The target is an acyl-CoA thioesterase from Bacillota.

Target sequence: MNLRSYKHKTQYYETDQMKIIHHSNYIRWFEEARSDFMEQIGMSYAKMEEKGFIVPVLSVSAEYKSMVRFGDTVIIDTKVVTYNGVKLALEYTIRDEETNELKTTGNSLHCFLNGDGRPVSLKRTAPEIHQLFFDSMDG

Starting binder sequence: GMVFIFRLPSGIEVTIIIDEQGKRMLVEFSAPIDLLRPENMRNVQRVVDEAVRRAEEIRRARQ

Predicted complex (target, then binder):
Amino acid sequence: MNLRSYKHKTQYYETDQMKIIHHSNYIRWFEEARSDFMEQIGMSYAKMEEKGFIVPVLSVSAEYKSMVRFGDTVIIDTKVVTYNGVKLALEYTIRDEETNELKTTGNSLHCFLNGDGRPVSLKRTAPEIHQLFFDSMDG
Amino acid sequence: GMVFIFRLPSGIEVTIIIDEQGKRMLVEFSAPIDLLRPENMRNVQRVVDEAVRRAEEIRRARQ
Repeated sequence: MNLRSYKHKTQYYETDQMKIIHHSNYIRWFEEARSDFMEQIGMSYAKMEEKGFIVPVLSVSAEYKSMVRFGDTVIIDTKVVTYNGVKLALEYTIRDEETNELKTTGNSLHCFLNGDGRPVSLKRTAPEIHQLFFDSMDG
Repeated sequence: GMVFIFRLPSGIEVTIIIDEQGKRMLVEFSAPIDLLRPENMRNVQRVVDEAVRRAEEIRRARQ
């Protein structure tokens, strides 16, 4: 499945006093790119919640390779590394839109909760949602 | 690396690990399962901002 990249235009409030984008913003950028990815595969966060499921973040990591400055636009690609019905592992790459220079790589890990806040297997409890995530894996 | 631990008002504990060069960051969440709902994850960005800020201060003080 070929997914569109998420584009983020840097904002002034994301900078420190030296016009350098704070590294902490990447957590929010990953969240935005992840939300866009979910919409593209047909199962937005809103749809997940309508169907009684919550997808919390268990962990996020980032490796910063070069600085992003105010005025830059970045392209974020989200890829499913692993999905087994219980856990979803994603990988992110952030590149400069103009130069295509790799700026940051990252990863996030997620699980699935039902309405009672209990972890579930989508394979058993929501086979149609399970199939969307399964089909989103890149072989 | 530098380790920062925050407890959100919701009761979620956020552990943030930043290496000495500030090049790698890991954020982990710990909570009883019923607390992992999205509405309880507010302020995560704020504590990440704070951890990054503290790590930069520590690094500058060691120059």

All structures and effects described here are computed predictions, not experimental measurements.

What does Lys23Arg/Leu26Pro/Ile33Val do to the starting binder? Its Lys23 shares a backbone hydrogen bond with target Tyr64, Leu26 rests on target Ser61, and Ile33, in a loop, touches target Leu113, Gly117 and Pro119.

Prediction: Predicted binding is much weaker, with no reliable pose, so the starting design stays. Proline may disrupt the binder strand that pairs with the target, though this step does not isolate it.

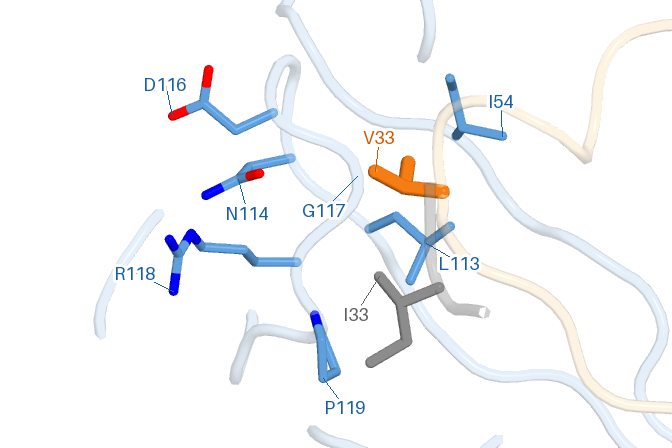
Ile33Val is overlaid on the earlier pose, old side chain gray and new orange, with target residues including Leu113, Gly117 and Pro119 in blue. Each close-up shows one of several predicted models, with close polar atoms joined by dashes; some don't hold up in repeat predictions, and the text doesn't count them.

What happens with Val48Gly, in the binder's helix, where valine lies against target Ser24?

Prediction: The replacement is predicted to diminish binding and is dropped. The binder's placement becomes uncertain, perhaps because glycine both removes packing and makes the helix more flexible.

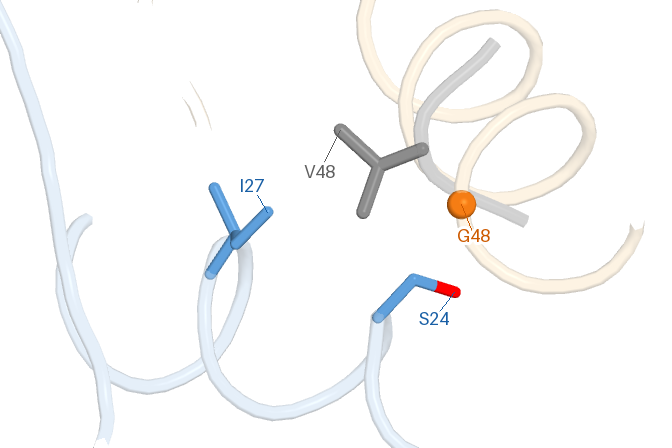
Val48Gly appears beside target Ser24 and Ile27.

How does Met25Glu fare? In the binder's strand, Met25 nestles against target Ile27 and Tyr64 while its backbone pairs with target Ala62.

Prediction: Much weaker binding is predicted, and methionine stays. No dependable pose emerges, probably because burying a negative charge among these largely nonpolar neighbors is costly.

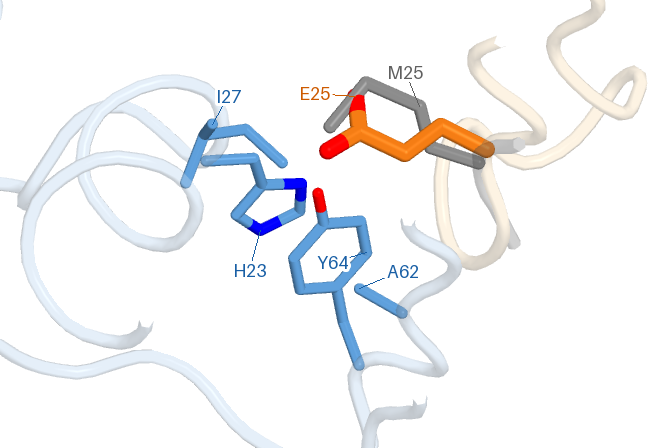
Met25Glu is overlaid on the earlier pose near target Ile27, Ala62 and Tyr64.

What follows from Lys23Leu/Leu26Tyr/Asp34Arg? Binder Lys23 pairs with the backbone of target Tyr64, Leu26 touches target Ser61, and loop residue Asp34 grazes target Gly117.

Prediction: This step is predicted to boost binding and gives the best design so far. Leu23 keeps the backbone bond, Tyr26 lies on target Ser59, and Arg34 finds no lasting partner. Binder Gly22 gains a backbone hydrogen bond to target His23. A better-seated strand may explain the gain, but no single replacement can take the credit.

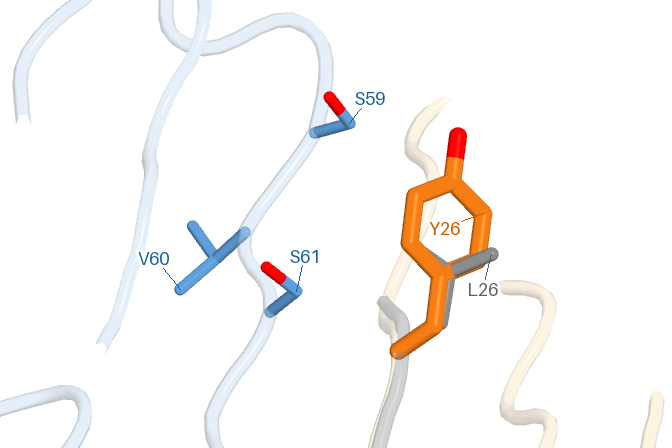
Leu26Tyr is shown with target Ser59, Val60 and Ser61.

With those replacements carried forward, what does Arg24Lys/Val27Glu/Glu28Asp do? Along the binder's strand, Arg24 touches target Glu63, Val27 pairs with the backbone of target Val60, and Glu28 brushes target Leu58 and Ser59.

Prediction: Predicted binding is far weaker, the pose is unresolved, and the step is discarded. Placing charged Glu27 near the nonpolar target Val60 is a plausible cause, although the other replacements may contribute.

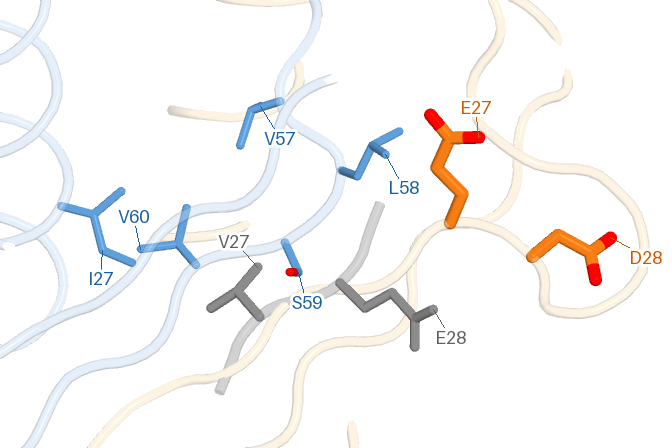
Val27Glu/Glu28Asp is overlaid on the earlier pose beside target Leu58, Ser59 and Val60.

What comes of Leu36His? In the best design so far, this loop leucine contacts target Leu113.

Prediction: Predicted binding is much stronger, and this becomes the best design so far. The binder shifts, with His36 settling against target Glu31 and Tyr45 and hydrogen bonding to target Glu49. Binder Leu23 now packs against target His23 and Tyr64, and Pro32 against target Pro56, while the Gly22 bond and Tyr26's contact with target Ser59 disappear. Histidine probably suits this polar patch because its ring can both pack and hydrogen bond, whereas a leucine side chain can only pack.

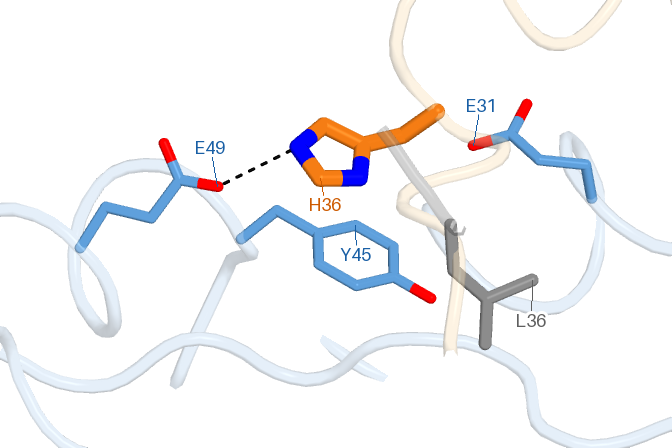
Leu36His is shown with target Glu31, Tyr45 and Glu49, the old binder overlaid on the new pose.

With His36 in place, how does Met25Trp compare? The methionine still touches target Ile27 and Tyr64 and pairs with target Ala62.

Prediction: Predicted binding is about the same, so Met25 stays. Tryptophan keeps those contacts, reaches target His23, Val60 and Ser61, and hydrogen bonds to target Tyr64. However, binder Leu23 loses its packing and Gln45 its hydrogen bond to target Ser24, so gains and losses may cancel.

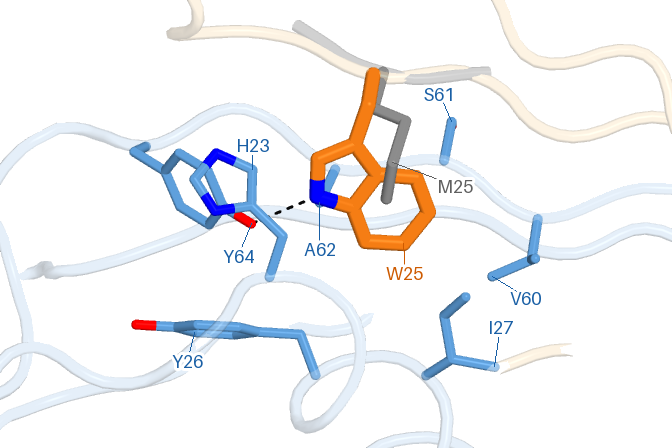
Met25Trp appears among target His23, Ile27, Val60 and Tyr64.

What about Ile58Glu, at a binder helix position with no persistent target contact?

Prediction: Predicted binding is essentially unchanged, and the replacement is not kept. Glutamate also finds no steady partner, which suggests that this position lies outside the interface, although some contacts rearrange elsewhere.

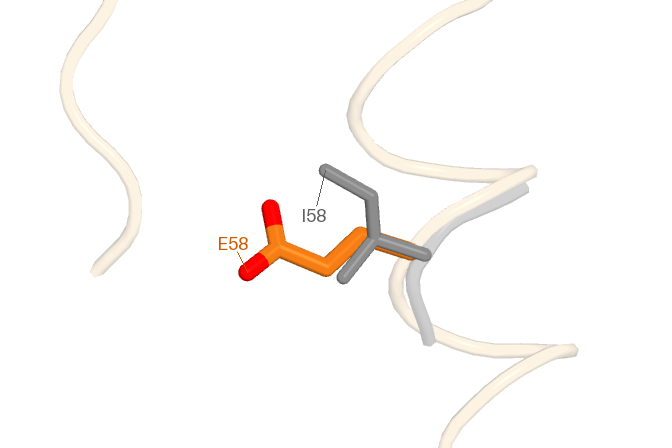
Ile58Glu is shown with no target residue close enough to draw.

What is the effect of Met25Ile/Tyr26His/Asp49Ser? Binder Met25 sits against target Ile27 and Tyr64, Tyr26 now rests on target Ser61, and helix residue Asp49 hydrogen bonds to target Ser24, including its backbone.

Prediction: Little change in binding is predicted, and the step is not adopted. Ile25 preserves the nonpolar packing, His26 hydrogen bonds to target Ser61, and Ser49 bonds to target Ser24, although Gln45 stops doing so. The new residues seem to fill much the same roles as the old.

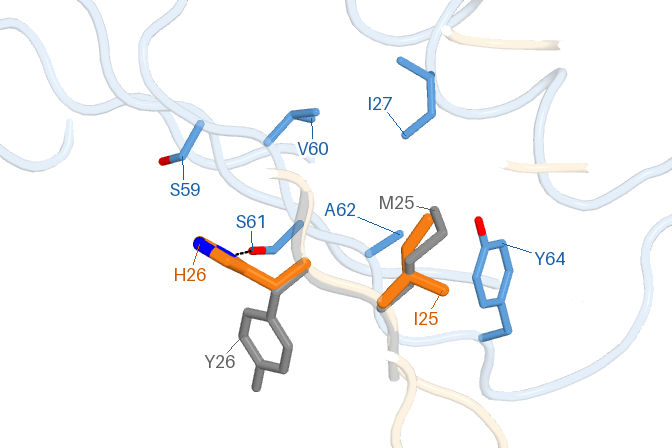
Met25Ile/Tyr26His is shown with target Ile27, Ser61, Ala62 and Tyr64.

How does the binder respond to Glu28Ile/His36Leu/Met41Tyr? Glu28 skims target Leu58 and Ser59, His36 engages target Glu31, Tyr45 and Glu49, and helix residue Met41 lies against target Ile27, Arg28 and Glu31.

Prediction: The step is predicted to diminish binding greatly and is dropped. In a shifted pose, Ile28 remains peripheral, Leu36 touches target Pro56, and Tyr41 hydrogen bonds to the backbone of target Val57. Losing histidine probably matters, since this reverses the earlier single replacement.

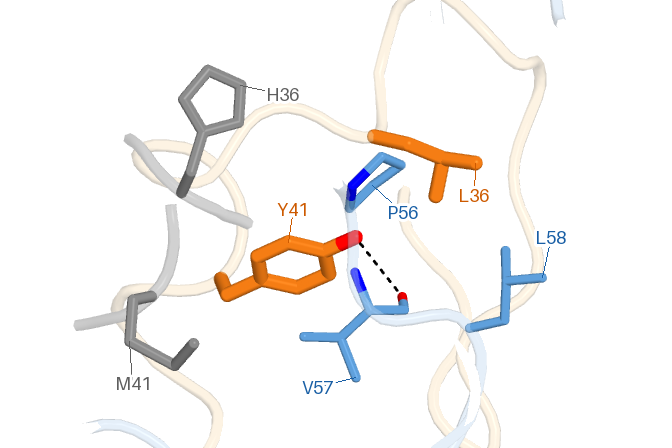
His36Leu/Met41Tyr appears with target Pro56, Val57 and Leu58, the old binder overlaid on the new pose.

What does Leu35Phe do in the binder's loop, where leucine touches target Val57?

Prediction: Predicted binding stays about level, and leucine is retained. Phenylalanine keeps that contact and reaches target Ile27 and Glu31, but binder Met41 loses its hold on Ile27. The ring may simply take over packing that methionine already supplies.

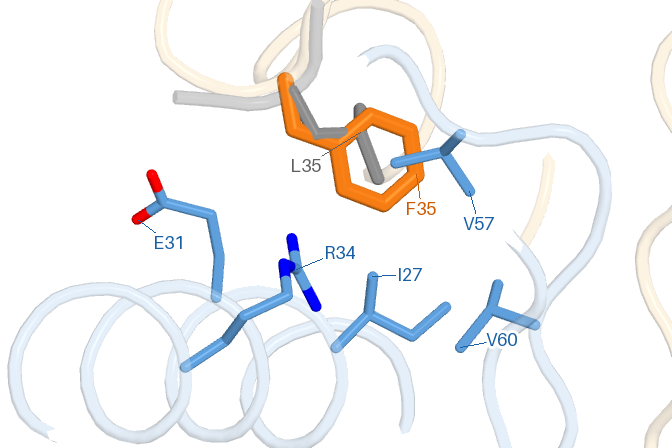
Leu35Phe is shown near target Ile27, Glu31 and Val57.

Where does His36Leu/Val48Ser/Val52Gln lead? Binder His36 meets target Glu31, Tyr45 and Glu49, while Val48 and Val52 in the helix rest on target Ser24 and His23, respectively.

Prediction: Far weaker binding is predicted, without a trustworthy pose, and nothing is carried forward. Removing histidine's hydrogen bond and making the helix face more polar could both contribute.

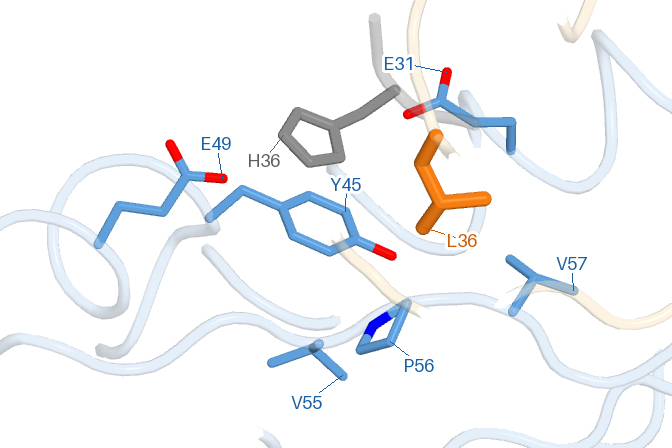
His36Leu is overlaid on the earlier pose near target Glu31, Tyr45 and Glu49.

What results from Arg24Trp/Phe29Trp/Ile33Phe? Binder Arg24 touches target Glu63, and Phe29 lies across target Val57, Leu58 and Ser59. The backbones of Phe29 and Ile33 pair with target Leu58 and Val57, respectively.

Prediction: Predicted binding is much weaker, so the step is set aside. The binder has no well-defined placement. The larger rings may obstruct backbone pairing, but their effects cannot be separated here.

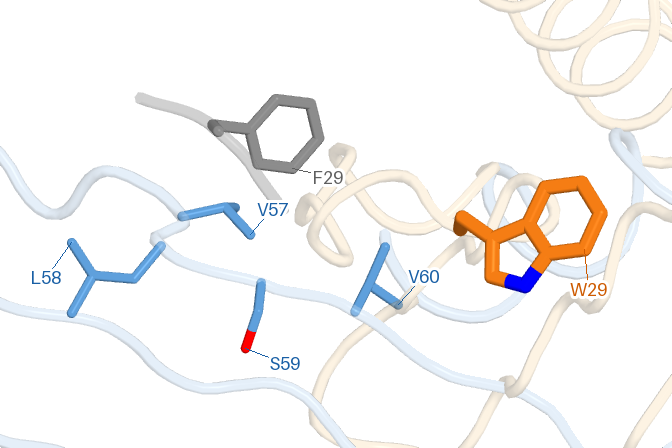
Phe29Trp is overlaid on the earlier pose beside target Val57, Leu58 and Ser59.

What does Arg24Trp do alone, replacing the strand arginine that lies against target Glu63?

Prediction: By itself it is predicted to diminish binding sharply, and arginine stays. The pose is again uncertain, so this replacement could account for the previous result. A flexible, positive side chain probably suits the neighboring glutamate better than a bulky, neutral ring.

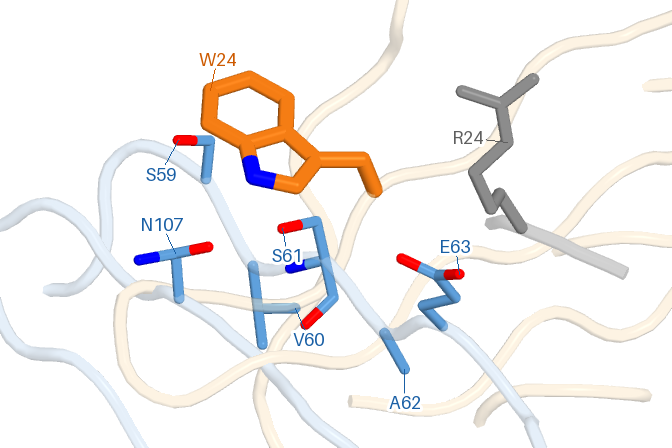
Arg24Trp is overlaid on the earlier pose near target Ser61, Ala62 and Glu63.

How does Leu23Phe/Ile33Lys/Arg34Pro turn out? Binder Leu23 touches target His23 and Tyr64, and Ile33 pairs with target Val57. In the current pose, Arg34 forms a salt bridge with target Glu49 and contacts target Ile54.

Prediction: Predicted binding is comparable, and the best design so far stands. Phe23 keeps leucine's contacts, Lys33 keeps the backbone bond, and Pro34 rests on target Pro56. The salt bridge appears dispensable in this combination, and position 33 may tolerate lysine because it acts through its backbone.

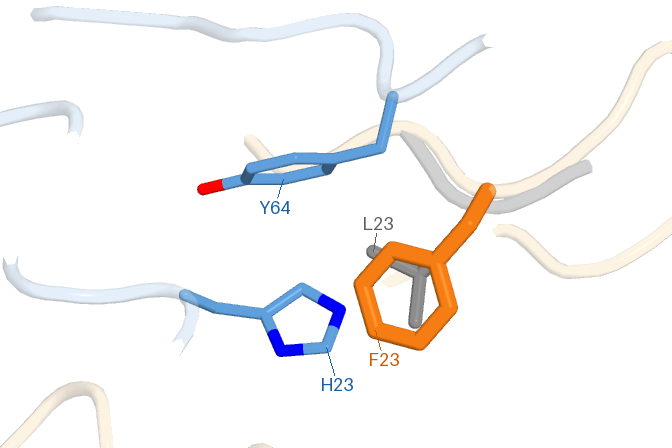
Leu23Phe appears with target His23 and Tyr64.

What happens with Leu23Trp/Val27Trp/Arg34Gly? Binder Leu23 contacts target His23 and Tyr64, Val27 both packs and pairs with target Val60, and Arg34 engages target Glu49 and Ile54.

Prediction: The combination is predicted to diminish binding greatly and is discarded. Trp23 preserves the existing contacts, while Gly34 only brushes target Pro56. Trp27 touches target Ile27 and Val60 but loses its backbone bond, and binder Met25 loses contact with Ile27. Crowding at position 27 is a likely contributor, though it is not isolated.

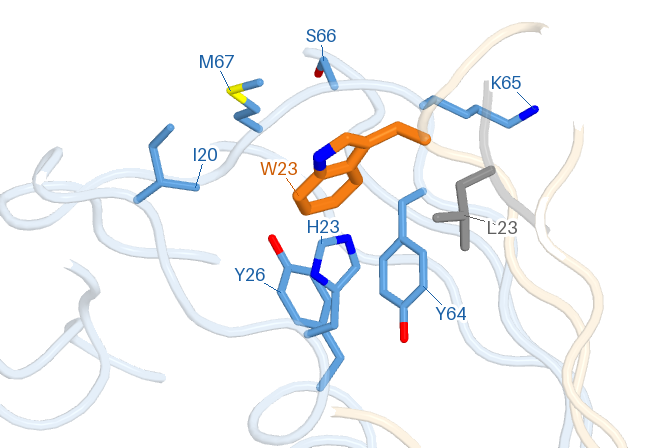
Leu23Trp is shown among target His23, Tyr26 and Tyr64.

What about Ile33Trp/Arg34Ile/Met41Tyr? Binder Ile33 pairs with target Val57, Arg34 meets target Glu49 and Ile54, and Met41 touches target Ile27, Arg28 and Glu31.

Prediction: Predicted binding is far weaker, and the step is not kept. Trp33 retains the backbone bond, and Ile34 touches target Ile54 without the salt bridge. Tyr41 rests on target Arg28 and hydrogen bonds to the backbone of target Ser24, while binder Gln45 loses contacts with both. Tyrosine may compete with Gln45, but the contacts do not settle the cause.

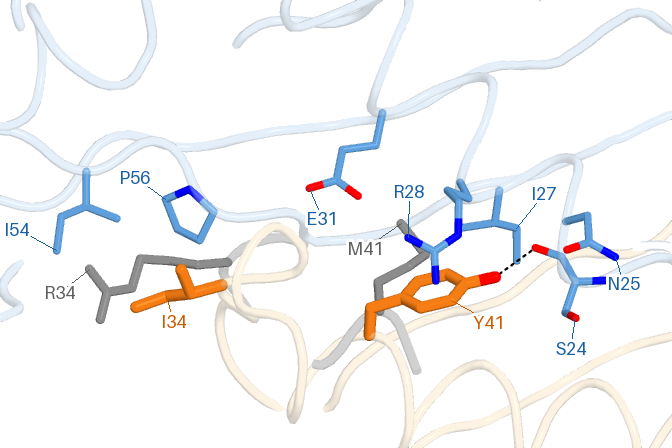
Arg34Ile/Met41Tyr is shown with target Ser24, Arg28 and Ile54.

How does Met41Trp fare, where the binder's methionine lies against target Ile27, Arg28 and Glu31?

Prediction: Similar binding is predicted, and methionine remains. Tryptophan packs against target Ser24, Ile27 and Arg28, while binder His36 and Gln45 give up some contacts. There seems to be room for a large ring, so size alone is unlikely to explain the steps containing Tyr41.

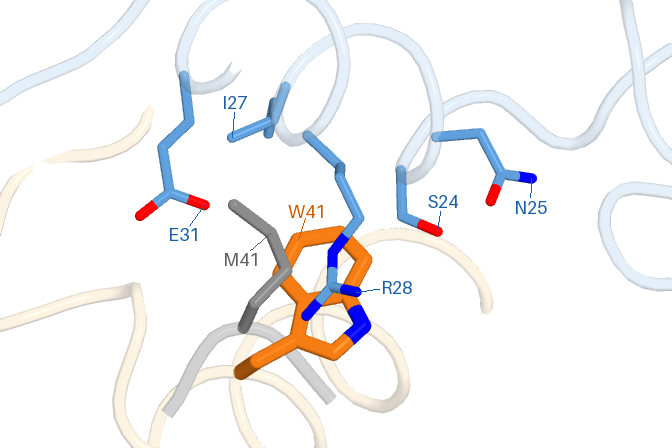
Met41Trp appears beside target Ser24, Ile27, Arg28 and Glu31.

What comes of Met25Arg/Pro32Val/Asp49Gln? Binder Met25 touches target Ile27 and Tyr64, loop residue Pro32 sits against target Pro56, Leu58 and Cys111, and Asp49 hydrogen bonds to target Ser24.

Prediction: Much weaker binding is predicted, and the step is dropped. Arg25 keeps its backbone pairing but trades its nonpolar partners for target His23. Val32 retains only target Pro56, and Gln49 touches target His22 instead of bonding to Ser24. Charge at position 25 may again be unfavorable, though all three replacements give up contacts.

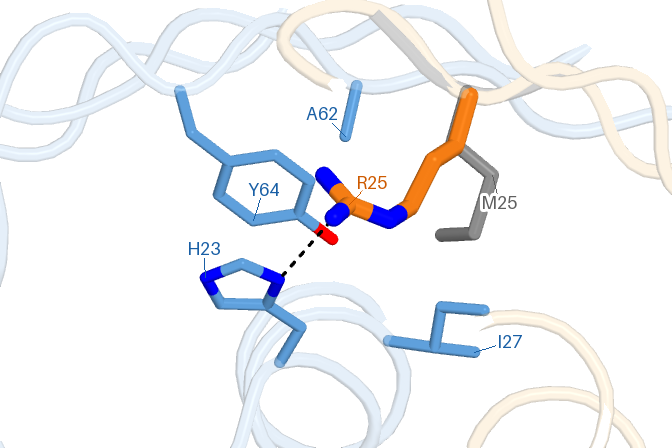
Met25Arg is shown with target His23, Ile27, Ala62 and Tyr64.

Which design comes out best overall? It carries Lys23Leu/Leu26Tyr/Asp34Arg/Leu36His, and its predicted binding is much stronger than that of the starting binder, with a confidently modelled interface.

Final binder sequence: GMVFIFRLPSGIEVTIIIDEQGLRMYVEFSAPIRLHRPENMRNVQRVVDEAVRRAEEIRRARQ

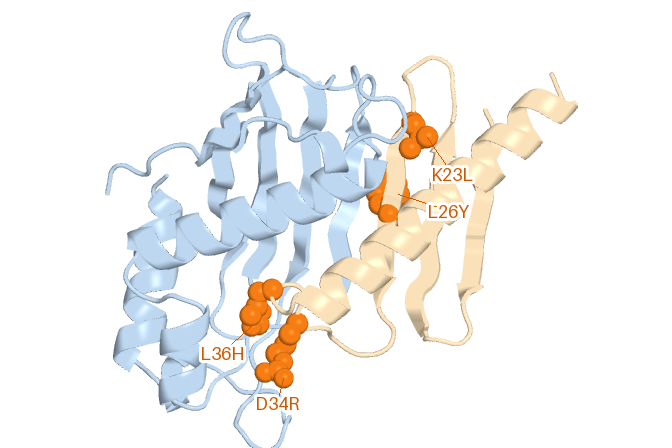
The whole final complex shows the target in pale blue and the binder in pale orange, with side chains that differ from the start as orange spheres.

What does this target want from a binder? The predictions favor a strand whose positions 23, 25, 27 and 29 pair with the backbones of target Tyr64, Ala62, Val60 and Leu58 and carry nonpolar side chains. Position 25 accepts methionine, tryptophan or, in combination, isoleucine. Leucine or phenylalanine suits position 23, and valine at 27 and phenylalanine at 29 remain the supported choices, along with arginine at 24 beside target Glu63.

In the loop, the clearest predicted gain comes from histidine at 36, which packs and hydrogen bonds in the patch formed by target Glu31, Tyr45 and Glu49. Binder Pro32 and Leu35 add packing, while positions 33 and 34 allow some variety. On the helix, the predictions favor nonpolar residues at 41, 48 and 52 against the target helix that runs from His23 through Glu31, with polar residues at 45 and 49 to hydrogen bond to target Ser24.

The predictions argue against tryptophan at binder position 24, glutamate at 25, leucine at 36 and glycine at 48. Arginine at 25, proline at 26 and a charged or bulky residue at 27 are also suspect, though they appear only alongside other replacements. Enlarging a side chain to reach more of the target brings no clear predicted gain at 25, 35 or 41, possibly because other binder residues lose contacts in exchange.